# Design review: an antibody Fv against a Nostocales helix-turn-helix protein

A leucine near the end of a helix is the most distinctive residue of this site, a hydrophobic side chain that both antibody chains reach. The target is a helix-turn-helix domain protein from Nostocales, and the sequence shown may be one domain of it.

Target sequence: MLKRPLVVKQPEIGGLIREFCLLTGLTQEQFGAYLGVTYGTINRWENGRSKSSPMAMDKIEQKLGEWGEQGKILLRKYLVK

Starting Fv: VH: QVQLVQSGAEVKKPGSSVKVSCKASGGSISRFLISWVRQAPGQGLEWMGWIDPKYDLTNYAQKFQGRVIITADESSNTAYMELNSLKSEDTAVYYCAKYSQSYSDGSYYVDNRALDIWGQGTMVTVSS VL: DIVLTQTPLSLPVSLGDQASISCRSSQSVKNIFGEDLLHWYLQKPGQSPKLLIYKASNRFSGVPDRFSGSGSGTDFTLKISRVEAEDLGVYFCSQSQSYLRITFGAGTKLELK

Computed backbone of the complex, before any changes:
Amino acid sequence: MLKRPLVVKQPEIGGLIREFCLLTGLTQEQFGAYLGVTYGTINRWENGRSKSSPMAMDKIEQKLGEWGEQGKILLRKYLVK
Amino acid sequence: QVQLVQSGAEVKKPGSSVKVSCKASGGSISRFLISWVRQAPGQGLEWMGWIDPKYDLTNYAQKFQGRVIITADESSNTAYMELNSLKSEDTAVYYCAKYSQSYSDGSYYVDNRALDIWGQGTMVTVSS
Amino acid sequence: DIVLTQTPLSLPVSLGDQASISCRSSQSVKNIFGEDLLHWYLQKPGQSPKLLIYKASNRFSGVPDRFSGSGSGTDFTLKISRVEAEDLGVYFCSQSQSYLRITFGAGTKLELK
């Protein structure tokens, strides 16, 4: 199965997660539920203490797609090509 | 226990700039999301923008876009708001305030999105 | 931007009265989980604003239980069951729904008759 990872450098994933959470209006815990991860995972990502997996980055990209142009702006800001 | 202490009152001429400081204690400024809010005499509150120092992120109200610069300096534990091209309408008390945040795993996180700690305010008077 | 309309702008009271202040938003202040990101502040004469109620109905630490918030979506109310002298000042509603961007209502001055 081919994976399509979003490659993001630390601390850049922390910035992506922060801005996305701010966009949604959710708390960190709720944002974890929204992404299907624990809030501890969100915490570690925001603080640069854990690397994201390709599957996690695919989920993040998928969820950002639900936010239209604002989601695309964040993807373009943080995506490493 | 967290406190925000602002610089003293200033009198400025039209066309000049002002830079108000907001020194944090009881925690590192890099952990706080800081908003700036002003209040003209006898008037309501007007949001100017916020800074997230950890990620070097800022966001400004459209009215102030191009005239306001919000910064933070971790070494002095201080946030700053600079307002350029001052007009008499900019005469106001300027407040810094932090967003409410919870603490987990060595870091502060935004929780209820309200401003829970406010500085004492800095009066800026713009007159000829 | 979301516009918040407060009524009344001035509310004269006697001590011991119940007071009620309305805040109406031009669009919903809910996040995608249905929480209302609407807050209330009190500014006493000569002081900085202080947080009273967050997310429509939650009292901030140290706020007496005579203060209560209610409402949902676009229509919100702050009530004071028995006004005390320390409650006098200007009440502001505020929203922080999208991207922590804030707007404030114009304020309601609670003052003695």
């Amino acid at each position: 199965m081919l994976k399509r990872p979003l490659v993001v450098k630390q601390p850049e994933i922390g910035g992506l997660i922060r801005e996305f959470c701010l966009l949604t209006g959710l708390t960190q815990e709720q944002f974890g539920a929204y992404l299907g991860v624990t809030y501890g995972t969100i915490n570690r990502w925001e603080n640069g203490r854990s690397k994201s997996s390709p599957m996690a980055m695919d989920k993040i990209e998928q969820k950002l797609g639900e936010w239209g142009e604002q989601g695309k702006i964040l993807l373009r800001k943080y995506l490493v090509k | 226990q967290v406190q925000l202490v602002q610089s003293g009152a200033e009198v400025k001429k039209p066309g000049s700039s002002v830079k108000v400081s907001c020194k944090a204690s009881g925690g590192s400024i890099s952990r706080f999301l800081i908003s700036w809010v002003r209040q003209a005499p006898g008037q309501g509150l007007e949001w100017m923008g916020w800074i997230d120092p950890k990620y070097d992120l800022t966001n400004y109200a459209q009215k102030f876009q191009g005239r306001v610069i919000i910064t933070a300096d971790e070494s002095s534990n201080t946030a700053y708001m600079e307002l350029n091209s001052l007009k008499s309408e900019d005469t106001a008390v300027y407040y810094c305030a932090k967003y409410s945040q919870s603490y987990s795993d060595g870091s502060y996180y935004v929780d209820n999105r309200a401003l829970d700690i406010w500085g004492q305010g800095t009066m800026v008077t713009v007159s000829s | 931007d979301i516009v918040l309309t407060q009524t009344p702008l001035s509310l004269p009271v006697s001590l011991g009265d119940q007071a009620s202040i309305s805040c109406r938003s031009s669009q919903s202040v809910k996040n995608i989980f249905g929480e209302d990101l609407l807050h209330w502040y009190l500014q006493k004469p000569g002081q900085s604003p202080k947080l009273l109620i967050y997310k429509a109905s939650n009292r901030f630490s140290g706020v007496p239980d005579r203060f209560s918030g209610s409402g949902s979506g676009t229509d919100f109310t702050l009530k004071i069951s028995r006004v005390e002298a320390e409650d006098l000042g200007v009440y502001f509603c505020s929203q922080s729904q999208s991207y922590l961007r804030i707007t404030f209502g114009a304020g309601t001055k609670l003052e003695l008759k």

All structures here are computer models, and every effect on binding is predicted by scoring them, not measured. Numbering is sequential along each chain, with no antibody scheme applied.

That leucine is target Leu22. At the start it meets heavy-chain Trp50 and Arg113 and light-chain Tyr99 and Leu100. CDR-H2 lies along the same target helix, around Arg18 and Glu19, while CDR-H3 reaches toward target Asn43 and Asn47. CDR-L1 covers target Leu26, Tyr34 and their neighbours. Each step makes one or more swaps in the incumbent, the best design so far, and is compared with it.

Step 1. Heavy-chain Y103D, in CDR-H3, leaves predicted binding about the same. Neither the tyrosine nor the aspartate has a steady contact with the target, which may be why so large a chemical change passes unnoticed. Nearby, heavy-chain Asp105 stops packing against target Asn43, and heavy-chain Ser107 loses its hydrogen bond to target Asn47, at no evident cost. The starting design remains the incumbent.

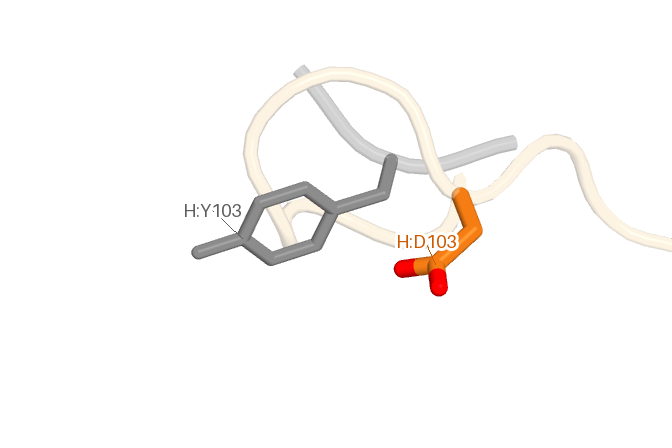
Heavy-chain Y103D, with no target residue near enough to draw; close-ups show the old side chain in gray, the new one in orange and target residues in blue. Throughout, dashed lines are the polar contacts of just the one model drawn; the description keeps to bonds found in a majority of the models.

Step 2. With heavy-chain K54H, in CDR-H2, the design comes out roughly level in the prediction. The lysine donates a hydrogen bond to target Asn47, whereas the shorter histidine only grazes target Glu46. Heavy-chain Tyr109 also loses its packing against target Asn43 and Glu46. The lysine's bond seems to be worth little, perhaps because water can replace it. The swap is not kept.

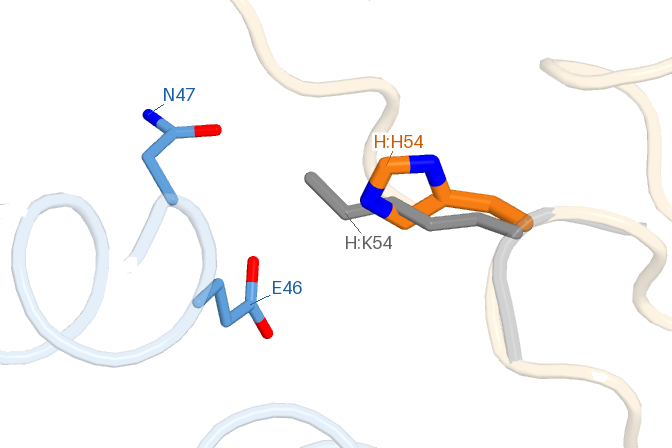
Heavy-chain K54H beside target Glu46 and Asn47.

Step 3. Heavy-chain L57F and light-chain L37W together are expected to give a weaker binder. In CDR-H2, Leu57 rests against target Glu19, and the phenylalanine spreads onto Gly15 and Arg18 as well. In CDR-L1, Leu37 packs against target Gly25, but the tryptophan merely brushes Gly25, Thr27 and Gln30. Heavy-chain Arg113 loses its hydrogen bond to the backbone of target Cys21, and other CDR-H3 packing falls away. The added bulk may disturb the fit, though neither swap can be singled out. Both are dropped.

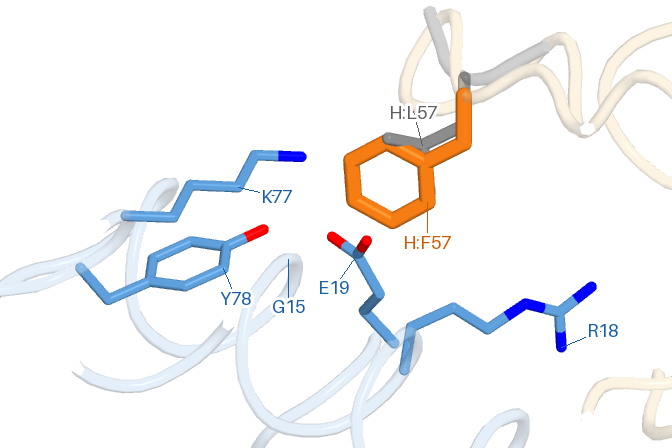
Heavy-chain L57F with target Gly15, Arg18 and Glu19.

Step 4. Light-chain S98R and Y99N, neighbours in CDR-L3, make the modelled interaction weaker. Ser98 hardly reaches target Leu22, while the arginine packs against target Trp67. Tyr99 hydrogen-bonds to target Glu19 and lies against Glu19, Leu22 and Leu23. The asparagine keeps the main-chain bond to Leu22, packs against Leu23 and bonds to its backbone, but gives up the tyrosine's other contacts. Heavy-chain Arg113 also comes off target Leu22. Thinner cover over that leucine is one possible cause, and the pair is set aside.

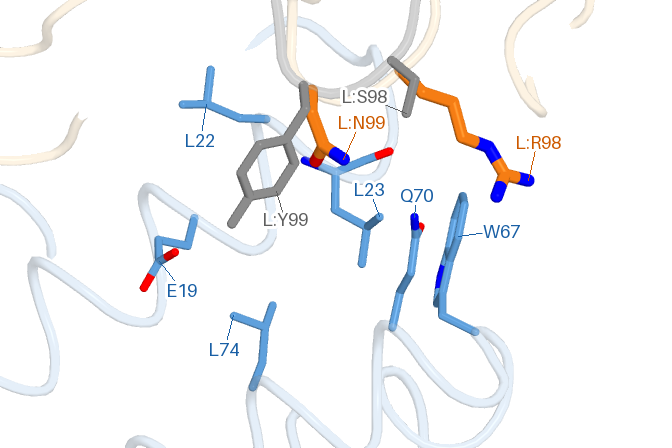
Light-chain S98R and Y99N with target Glu19, Leu22, Leu23 and Trp67.

Step 5. Heavy-chain L57I with light-chain Y99N produces no clear change in predicted binding. Isoleucine packs against target Glu19 just as leucine does, and the asparagine repeats its contacts from step 4. Its bond to the backbone of target Leu23 may partly repay the loss of the ring. This casts suspicion on light-chain Arg98 in the previous step, although the isoleucine could be masking a cost here. The incumbent stays.

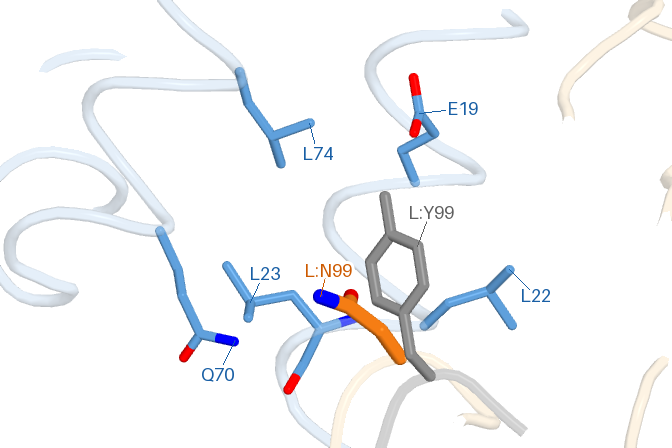
Light-chain Y99N with target Glu19, Leu22 and Leu23.

Step 6. After heavy-chain Y55N, in CDR-H2, the modelled interaction is about as strong as before. The tyrosine lies over target Gly14, Gly15 and Arg18 and hydrogen-bonds to the backbone of Glu46. The asparagine makes only a glancing contact with Arg18. The contacts do not explain why losing so much costs so little. The swap is not carried forward.

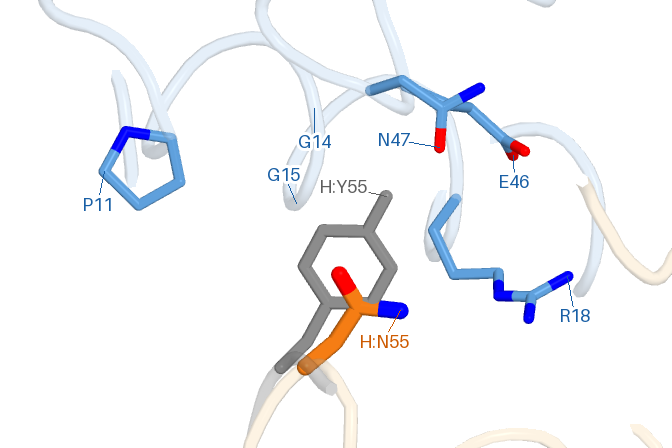
Heavy-chain Y55N with target Gly14, Gly15, Arg18 and Glu46.

Step 7. Heavy-chain Y55S comes out behind in the prediction. Serine retains none of the tyrosine's contacts and has no steady hold on the target. CDR-H3 also loosens, with heavy-chain Asp105 and Tyr109 losing contacts to target Asn43, and heavy-chain Ser107 its bond to target Asn47. Serine may be too short to reach a surface that asparagine can still just touch. Tyrosine stays.

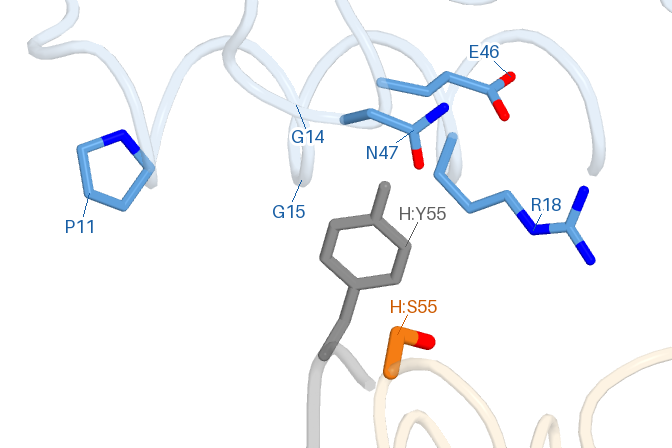
Heavy-chain Y55S with target Gly14, Gly15, Arg18 and Glu46.

Step 8. Heavy-chain L57Y is expected to be a much weaker binder. Where leucine packs against target Glu19, the tyrosine variant yields no reliable model of the complex, so its contacts cannot be read. Taken with the phenylalanine of step 3, this suggests that an aromatic ring fits poorly here against the target helix. The incumbent is unchanged.

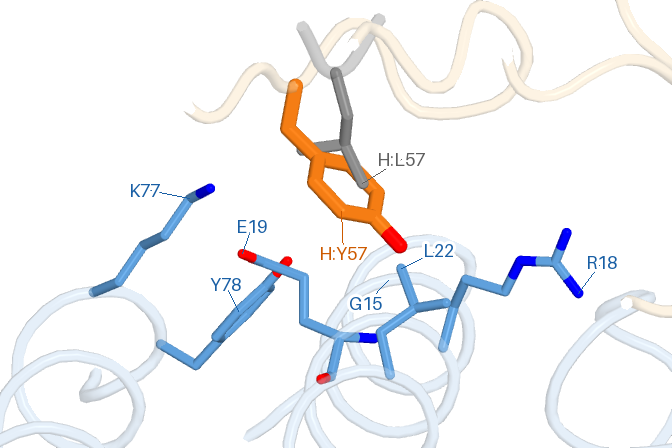
Heavy-chain L57Y near target Gly15, Arg18, Glu19 and Leu22.

Step 9. With heavy-chain Y55F and V110N, predicted binding is stronger. Phenylalanine keeps the ring over target Gly14, Gly15 and Arg18, and packs against Glu46 in place of the hydroxyl's hydrogen bond. Glycines have no side chain, so they leave a flat stretch of helix where a ring can lie close. Position 110, in CDR-H3, only skims the target with either residue. The CDR-H3 contacts lost in step 7 vanish here too, so they are unlikely to explain that result alone. The two swaps share the credit, and this design becomes the incumbent.

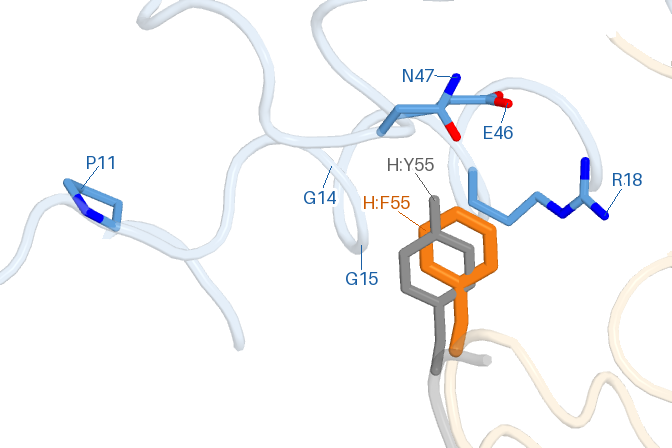
Heavy-chain Y55F with target Gly14, Gly15, Arg18 and Glu46.

Step 10. Heavy-chain D52R combined with light-chain L100V falls far behind in the prediction. In the incumbent, Asp52 of CDR-H2 forms a salt bridge with target Arg18, and Leu100 of CDR-L3 packs against target Leu22. The variant cannot be placed on the target with confidence. Putting an arginine opposite another arginine is the likelier culprit, but the shorter valine may contribute by uncovering Leu22. Neither swap is kept.

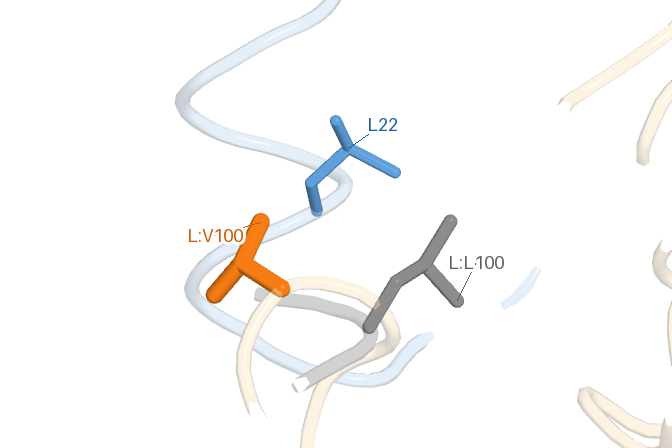
Light-chain L100V beside target Leu22, with the variant laid onto the incumbent's pose.

Step 11. Heavy-chain L57I and N112P make the modelled interaction stronger. Isoleucine again takes over the packing against target Glu19. Position 112, in CDR-H3, has no steady target contact before or after, yet the loop's contacts shift. Heavy-chain Tyr103 now packs against target Arg18 and heavy-chain Asp111 against target Thr27, while heavy-chain Tyr109 leaves target Gln28 and Tyr39. Proline restricts the backbone and may settle the loop in a useful shape, but neither swap is tested alone. Both enter the incumbent.

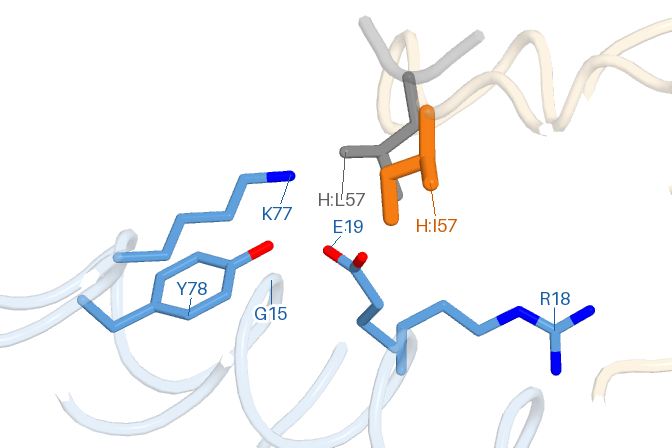
Heavy-chain L57I with target Gly15, Arg18 and Glu19.

Step 12. Light-chain S98I is expected to be a stronger binder. The serine scarcely meets target Leu23, whereas isoleucine packs against target Trp67, which light-chain Ile32 also touches. The gain comes even though heavy-chain Tyr103 slips off target Arg18. Arginine reaches the same tryptophan in step 4, so contact alone is no guarantee. A compact, uncharged side chain probably suits this hydrophobic patch better. The swap is carried forward.

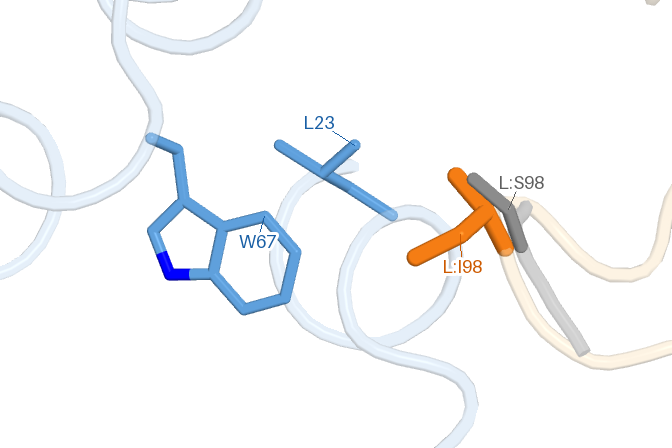
Light-chain S98I with target Leu23 and Trp67.

Step 13. Predicted binding is far weaker with heavy-chain N110D and light-chain Y99R. Neither residue at 110 holds the target steadily. At 99, arginine keeps the packing and main-chain bond with target Leu23 and reaches Gln70, but loses the tyrosine's contacts with Glu19 and Leu22. No salt bridge to Glu19 appears. New CDR-H3 contacts with target Arg18 and Gln28 do not compensate. A charge beside the two leucines may be costly, though the aspartate could share the blame. Both swaps are discarded.

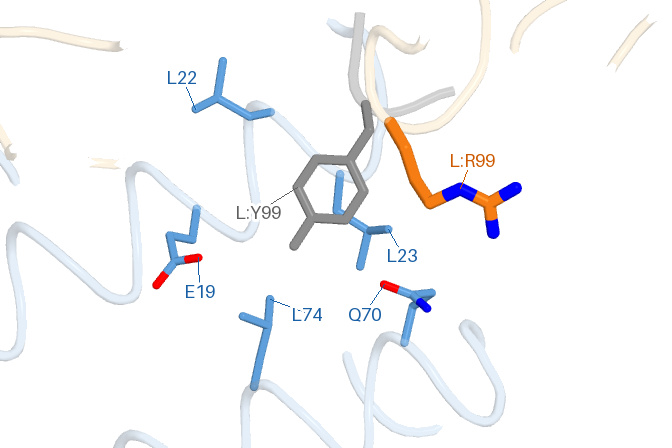
Light-chain Y99R with target Glu19, Leu22, Leu23 and Gln70.

Step 14. Light-chain Y99G on its own comes out behind in the prediction. Of the tyrosine's contacts, only the main-chain bond to target Leu23 survives. Light-chain Ile98 also leaves target Trp67, and heavy-chain Phe55 leaves target Gly15, although heavy-chain Ile57 gains packing against target Arg18. Unlike asparagine, glycine offers Leu23 no side chain, and its flexibility may loosen the loop. Tyrosine is retained.

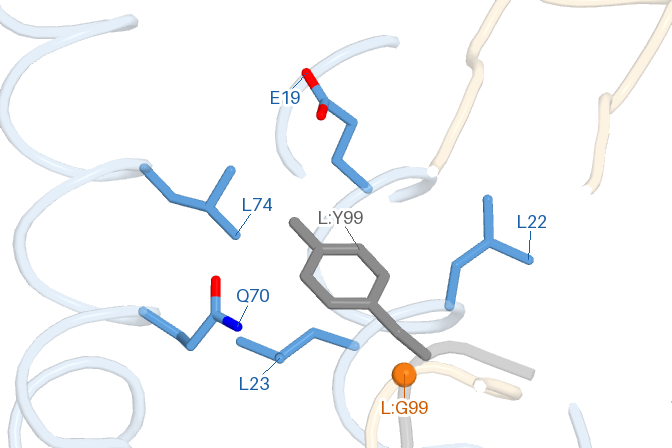
Light-chain Y99G with target Glu19, Leu22 and Leu23.

Step 15. Under heavy-chain F55L, the modelled interaction gets weaker. Leucine packs only against target Arg18, giving up the ring's contacts with Gly14, Gly15 and Glu46. Light-chain gains at target Gly25 and Leu22 do not make up the difference. A branched side chain seems to cover this flat surface less well than a ring, though the neutral asparagine of step 6 shows that coverage is not the whole story. The incumbent stands.

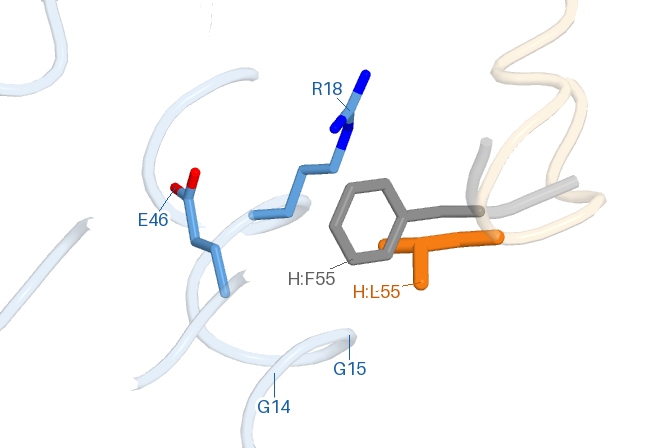
Heavy-chain F55L with target Gly14, Gly15, Arg18 and Glu46.

The best design overall is that of step 12, carrying heavy-chain Y55F, L57I, V110N and N112P and light-chain S98I. Its predicted binding is far stronger than that of the start, and its interface is modelled with confidence.

Final Fv: VH: QVQLVQSGAEVKKPGSSVKVSCKASGGSISRFLISWVRQAPGQGLEWMGWIDPKFDITNYAQKFQGRVIITADESSNTAYMELNSLKSEDTAVYYCAKYSQSYSDGSYYNDPRALDIWGQGTMVTVSS VL: DIVLTQTPLSLPVSLGDQASISCRSSQSVKNIFGEDLLHWYLQKPGQSPKLLIYKASNRFSGVPDRFSGSGSGTDFTLKISRVEAEDLGVYFCSQSQIYLRITFGAGTKLELK

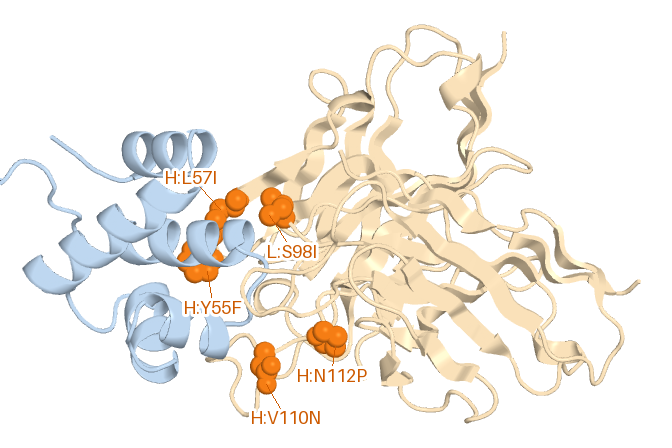
The whole final complex, with the target in pale blue, the binder in pale orange and the side chains that differ from the start as orange spheres.

Against this target, the predictions favor a close, largely hydrophobic fit along the helix from Gly14 to Leu23. On the heavy-chain side, that means phenylalanine at 55 over the target's glycines, aspartate at 52 opposite target Arg18, and an aliphatic residue such as isoleucine at 57 against target Glu19. Heavy-chain Asn110 and Pro112 belong to favored pairs, but their separate worth is unknown.

On the light-chain side, the predictions favor isoleucine at 98 against target Trp67 and tyrosine at 99 across target Glu19, Leu22 and Leu23, with asparagine tolerated there in one pairing. Light-chain Ile32 and Phe33 cover target Leu26 and Tyr34, and heavy-chain Trp50 covers target Leu22, though none of them is varied. Polar contacts to target Asn43 and Asn47 appear dispensable.

The clearest things to avoid, according to the predictions, are serine or leucine at heavy-chain 55, tyrosine at heavy-chain 57 and glycine at light-chain 99. Phenylalanine at heavy-chain 57, tryptophan at light-chain 37, valine at light-chain 100, aspartate at heavy-chain 110, and arginine at heavy-chain 52 or light-chain 98 or 99 also call for caution, on evidence from paired swaps only.